# Designing a minibinder for a MoaD/ThiS family protein

A phenylalanine in the C-terminal tail is the landmark of this site on a MoaD/ThiS family protein from Nonomuraea. The starting minibinder, 94 residues long, surrounds that ring with side chains from its fourth and fifth helices.

Target: MATGKIRYWAAAKEAAGVAEEPFDALTLGELMTKITQNRTELARVVRRCSFLVDGTPVGRRPHDEVILGDGVTVEVLPPFAGG

Starting binder: GLSVEELERRIRRFVRRNPRRVRRFLRRARRLVNREPALRRDRRRRRRLIRRLLLIYLIRAATAPEDDPEALDRAADAFMDDVKEAVEREVRNQ

Computed backbone of the complex, before any changes:
């Protein structure tokens, strides 16, 4: 089980209600599912976002294939003027 | 989504077309970081933080829809509030 921290910027921060929070998840896909449970607005915002995993962009990789290491930092980046 | 290659291309294009905006962001970010005594004495930590903030700025700018310059400048100004908060958080986390 991997533990890490997710950071939200701009509209994602407003939708999440916090700037950052800890998480347990093995993949980015699992993480996305967990953070959007009961957070309808965050689910909407996240669809437009780019993601960094320890400073590396995810791009178009399927989120379930993005493995998260222990102690990872994930960043949620809405586009400027997009959100 | 964008592939990593497409994102990198958009970032390079943004930097080429907006050199003054990129320099302005760097000046503003450096000013905030250099005001913190804990960060002033730790050059590697300062550089890492500034590089991270620059990358975030570039990704957010490069993924924006084609924009008028005023919208881009407003978004960059709003982002500086987030940058200030992130720098303060960095100091707290020593």
């Amino acid at each position: 089980m991997a533990t890490g921290k997710i950071r939200y910027w701009a509209a994602a921060k407003e939708a999440a209600g916090v700037a950052e929070e800890p998480f347990d998840a093995l993949t980015l896909g699992e993480l996305m599912t967990k953070i959007t449970q009961n957070r309808t607005e965050l689910a909407r915002v996240v669809r437009r976002c780019s993601f960094l995993v320890d400073g590396t962009p995810v791009g178009r990789r399927p989120h379930d294939e993005v493995i998260l290491g222990d102690g990872v930092t994930v960043e949620v980046l809405p586009p400027f003027a997009g959100g | 989504g964008l592939s990593v290659e497409e994102l990198e291309r958009r970032i390079r294009r943004f930097v080429r077309r907006n050199p003054r905006r990129v320099r302005r962001f760097l000046r503003r970010a450096r000013r905030l970081v250099n005001r913190e005594p804990a960060l002033r004495r730790d050059r590697r930590r300062r550089r890492r933080l500034i590089r991270r903030l620059l990358l975030i700025y570039l990704i957010r700018a490069a993924t924006a829809p084609e924009d008028d310059p005023e919208a881009l400048d407003r978004a960059a100004d709003a982002f500086m509030d987030d940058v200030k908060e992130a720098v303060e958080r960095e100091v707290r986390n020593q």

The ring is target F80, which shares a hydrophobic face with W9, L52 and L77, bordered by charged K13, E20 and E75. Every structure here is computed, and every gain, loss or tie is an estimate rather than a measurement. Each trial mutates the incumbent, the best design so far, and is compared with it.

## The polar rim and the N-terminus

Trial 1, D82N in helix 5, is predicted to bind much worse. Binder D82 lies against target W9 and forms a salt bridge with K13. Asparagine keeps the W9 contact but loses the bridge, and since the two side chains are similar in shape, charge is the likely explanation.

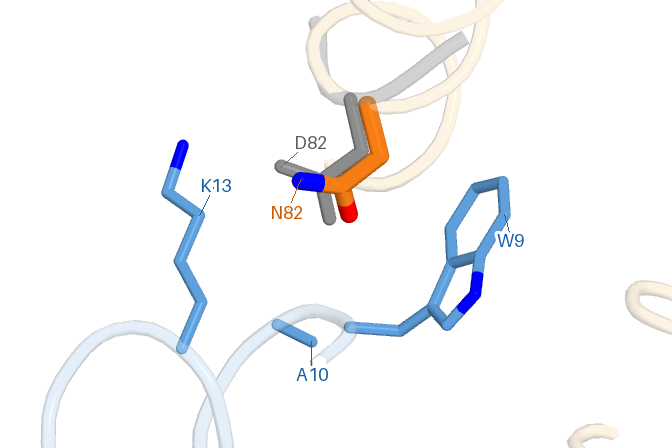
D82N beside target W9, A10 and K13, with the old side chain in gray, the new one in orange and target residues in blue. Dashes in these pictures mark polar contacts in a single prediction; the text goes by what most predictions agree on, which may be fewer bonds.

Trial 2, E6W in helix 1, leaves the prediction about level. The glutamate only grazes target R60, whereas tryptophan rests against it. Meanwhile, binder I59 loses target L52 and binder R89 loses its packing on E20, possibly cancelling any benefit. The incumbent stays.

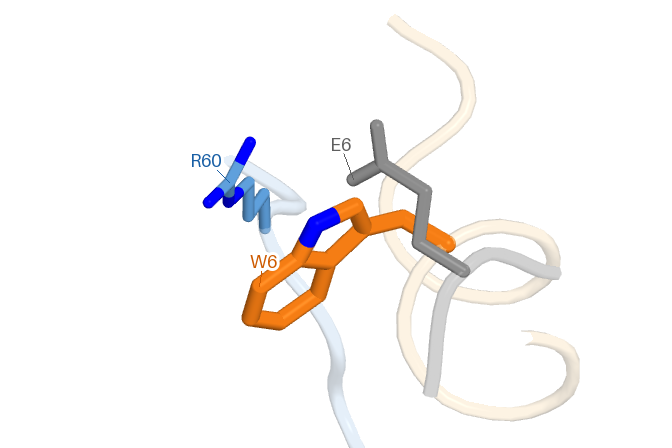
E6W next to target R60.

## The aromatic center

Trial 3 combines S3W and F79W, and is inferior by the score. The tryptophan in the N-terminal loop gains packing on target R60, while the one in helix 5 touches target W9 and F80, as phenylalanine did. Binder A76 now reaches F80, but D82 slips off W9. Crowding is plausible, though neither mutation is isolated.

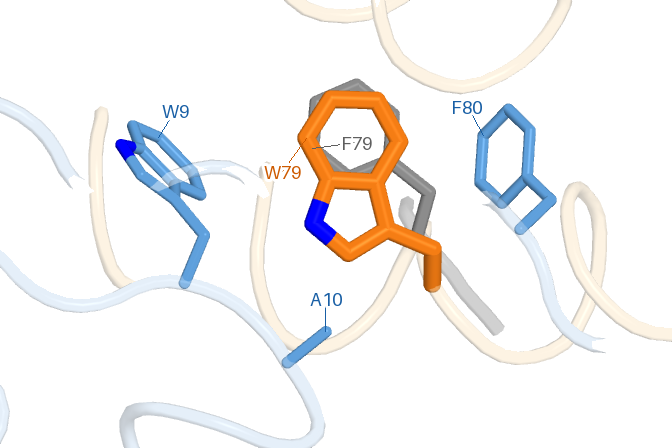
F79W with target W9, A10 and F80.

With I56M and R60I in trial 4, the design comes out far behind in the prediction. In the incumbent's helix 4, I56 covers target W9 and L77, while R60 lies against F80 and hydrogen-bonds to the backbone of P78 and F80. The mutant cannot be placed reliably on the target, so there are no new contacts to interpret.

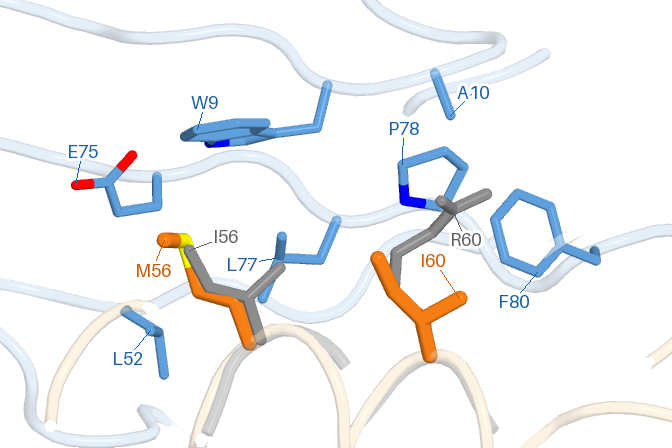
I56M and R60I among target W9, L77, P78, F80 and their neighbors.

Trial 5, R60W, makes little difference to the modelled interaction and is not kept. Tryptophan still meets target F80 but drops both hydrogen bonds. Other contacts reshuffle: binder Y57 and A61 leave F80, for example, while I56 gains target L52. Arginine itself seems dispensable here.

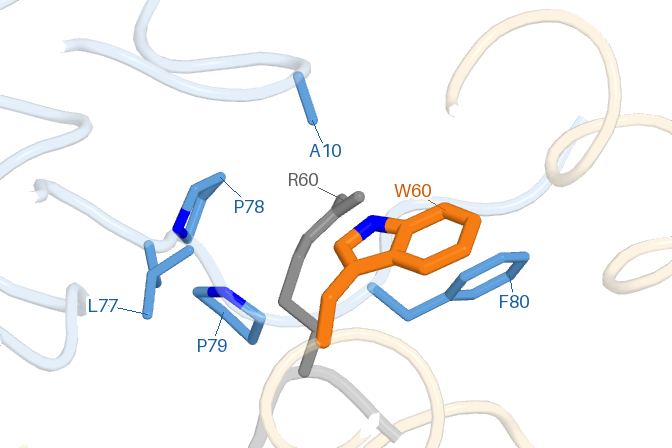
R60W alongside target L77, P78, P79 and F80.

## The edges of the hydrophobic face

In trial 6, R89Y, the modelled interaction gets weaker. Binder R89, late in helix 5, packs against target E20 and forms a salt bridge with it. Tyrosine keeps the packing and offers a neutral hydrogen bond, apparently a poor substitute for the ion pair.

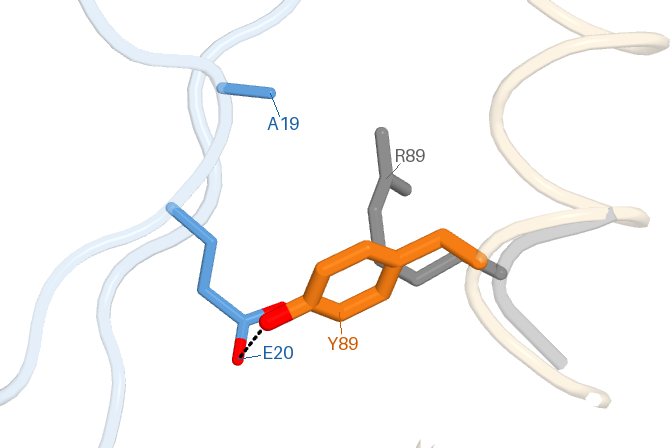
R89Y near target A19 and E20.

Trial 7, T63L at the end of helix 4, is far inferior by the score. Both side chains only brush target S50 and P79, and binder R60 even gains contact with P79. The contacts do not explain the drop.

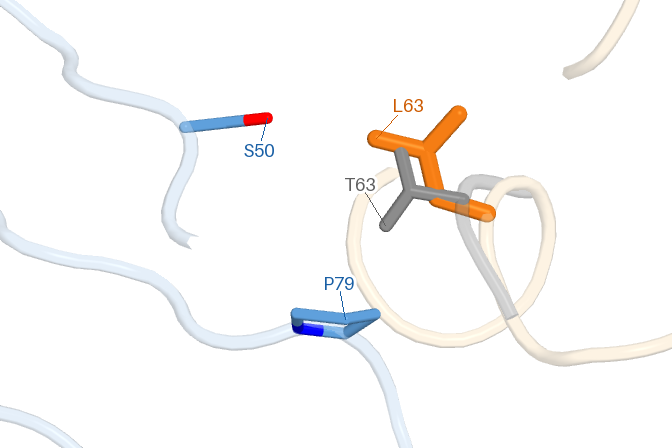
T63L beside target S50 and P79.

Trial 8 pairs R52Y with R89K and is predicted to bind worse. In helix 4, binder R52 forms a salt bridge with target E75, despite the like charge of target R7 nearby. Tyrosine instead hydrogen-bonds to E75 and packs against it and G55. The lysine at 89, shorter than arginine, hardly reaches target A19 and E20. Losing either bridge could account for the result.

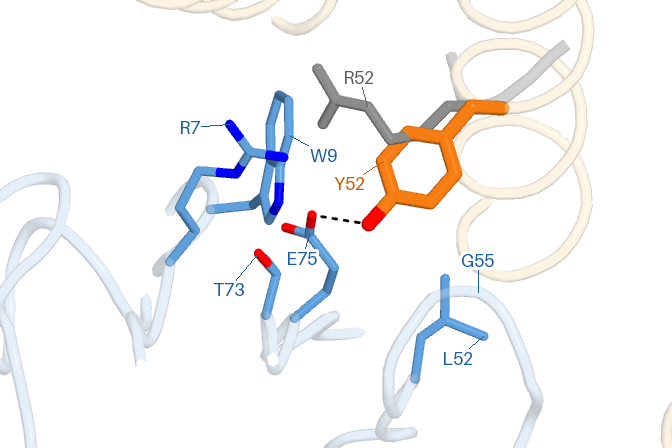
R52Y with target R7, G55, E75 and surrounding residues.

Trial 9, L2Q with T63L, falls far behind in the prediction. Position 2, in the N-terminal loop, keeps its backbone hydrogen bond to target R60, and position 63 still only skims target S50 and P79. T63L alone causes a large drop, so it is the likelier cause.

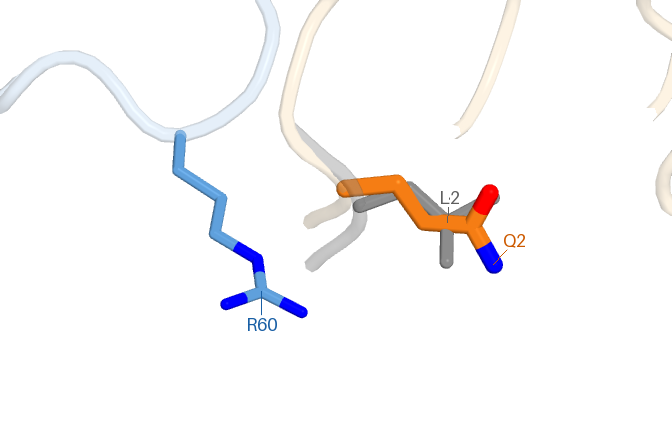
L2Q next to target R60.

## The hydrophobic face and its border

Trial 10, I59K, is predicted to bind far worse. Binder I59 in helix 4 nestles against target L52 and L77, while the lysine variant has no dependable bound arrangement. Burying a charge against these leucines is probably costly.

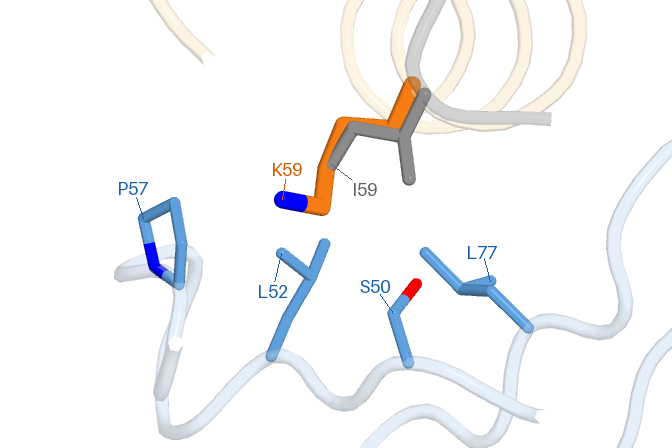
I59K with target S50, L52, P57 and L77.

In trial 11, F79M, the modelled interaction gets stronger. Methionine touches target W9 and F80, just as phenylalanine does, so the contacts alone give no reason. A slimmer, flexible chain may fit the two rings better, consistent with the poorer result of the pair containing bulky F79W. This becomes the incumbent.

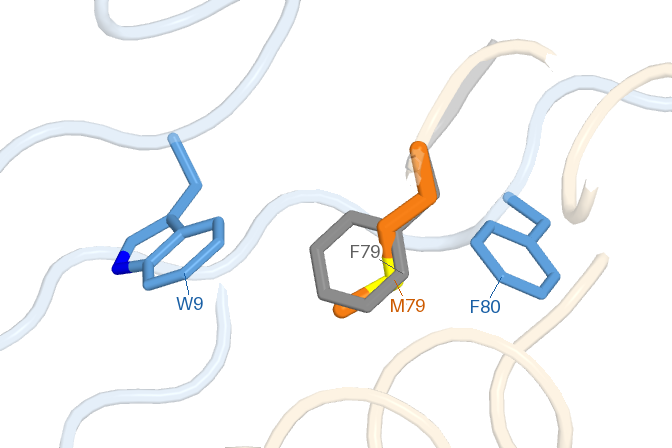
F79M against target W9 and F80.

Trial 12, R52A, makes the modelled interaction much weaker. Alanine has no lasting contact with the target, and escaping repulsion from target R7 apparently does not repay losing the E75 bridge. Binder L53 also leaves target W9, and binder G1 loses its backbone hydrogen bond to target R60.

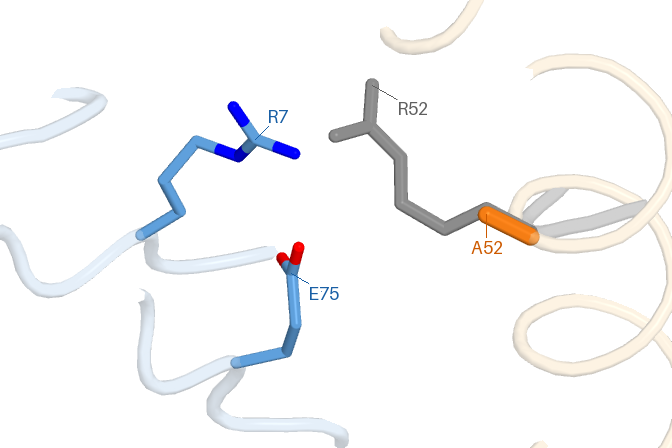
R52A near target R7 and E75.

Trial 13 combines Y57F and R60M, and is superior by the score. Binder position 57 stays against target F80 without its hydroxyl. Methionine at 60 gives up the hydrogen bond to target P78, keeps the backbone bond to F80, and packs across W9, L77, P78 and F80. Binder L2 loses its bond to target R60. The wider nonpolar coverage is an appealing explanation, but neither mutation is tested alone. Both join F79M in the incumbent.

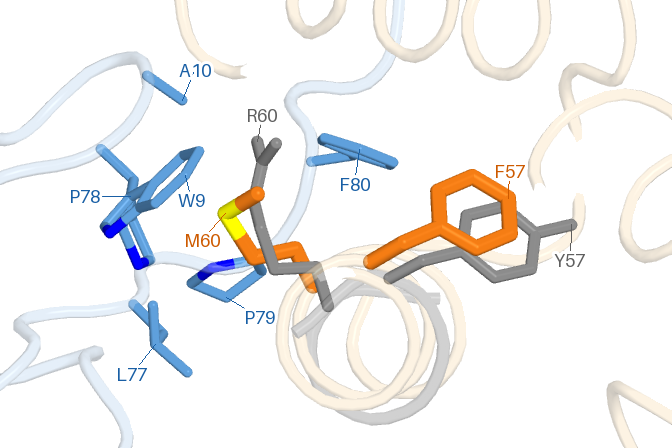
R60M and Y57F with target W9, L77, P78, F80 and their neighbors.

Trial 14, G1N with M60A, comes out far behind in the prediction. The N-terminal asparagine trades glycine's backbone bond to target R60 for glancing contacts. Alanine keeps its packing and backbone bond with target F80 but cannot reach W9, L77 or P78, and binder M79 also loses W9. Reduced core packing probably matters, although G1N may contribute.

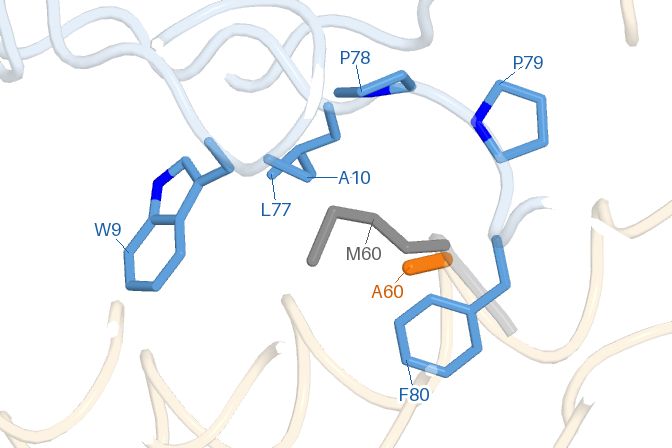
M60A with target W9, L77, P78, F80 and their neighbors.

Trial 15, I59T with A75L, is inferior by the score. The smaller, polar threonine holds target L77 but loses L52. Leucine in helix 5 adds target A81 to alanine's contact with F80, while binder D82 loses a hydrogen bond to the backbone of target A10. Either mutation could be responsible.

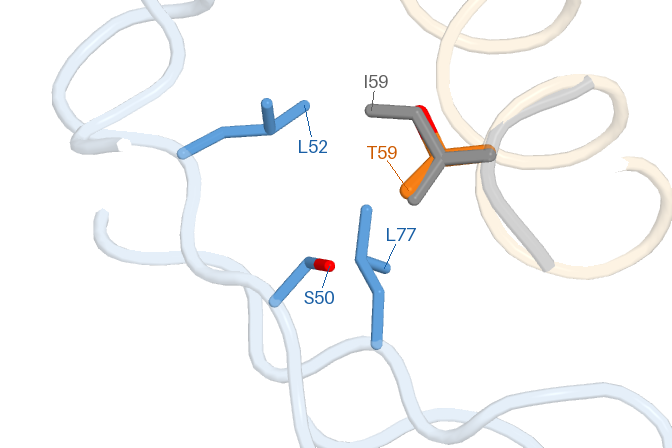
I59T with target S50, L52 and L77.

In trial 16, I59S with P65A, predicted binding gets worse. Serine loses target L52 and scarcely reaches L77. In the loop after helix 4, alanine gives up proline's faint contacts with target F80 and G82, and the D82 bond to A10 again disappears. P65A confounds the comparison, but the result fits a preference for nonpolar bulk at 59.

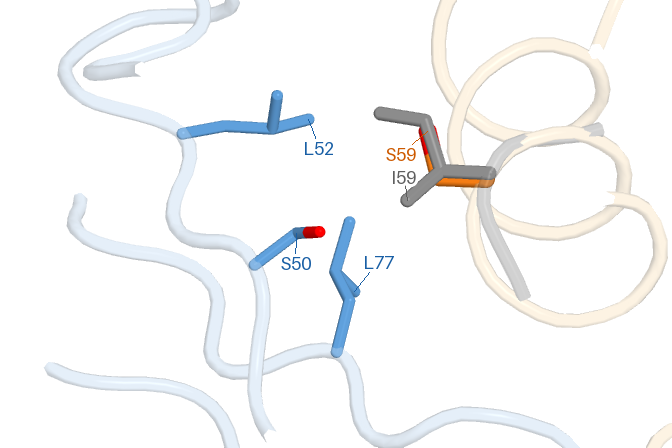
I59S with target S50, L52 and L77.

## What the site asks of a binder

The best design is that of trial 13, carrying Y57F, R60M and F79M. It is predicted to bind far better than the start, with a confidently modelled interface.

Final binder: GLSVEELERRIRRFVRRNPRRVRRFLRRARRLVNREPALRRDRRRRRRLIRRLLLIFLIMAATAPEDDPEALDRAADAMMDDVKEAVEREVRNQ

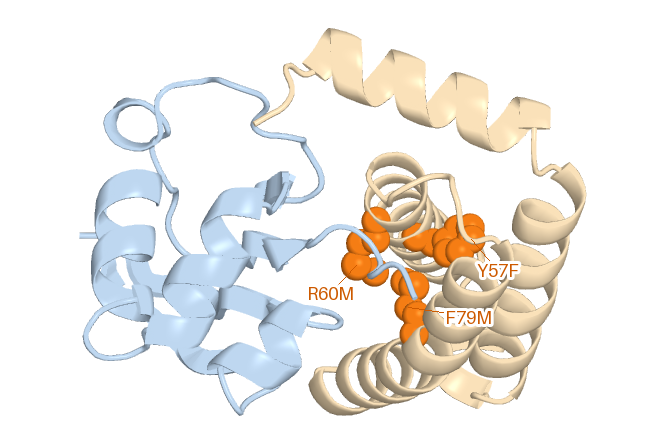
The final complex, with the target in pale blue, the binder in pale orange and side chains that differ from the start as orange spheres.

The predictions favor a well-fitted nonpolar core. Binder I56 and I59 cover target W9, L52 and L77, while F57, A61, A64, L72 and A75 surround target F80. Flexible methionines at binder positions 60 and 79 each span W9 and F80, though only the benefit at 79 is isolated.

Around that core, they favor an acid at binder 82 for target K13 and arginine at 89 for target E20. Arginine is also preferred at binder 52, although its bridge to E75 is not evident in the final model.

On these predictions, avoid charged or small polar residues at binder 59, leucine in place of T63, and neutral replacements for those charged rim residues. Treat shrinking M60 or enlarging position 79 with caution, and expect little from extra aromatic bulk near the binder's N-terminus.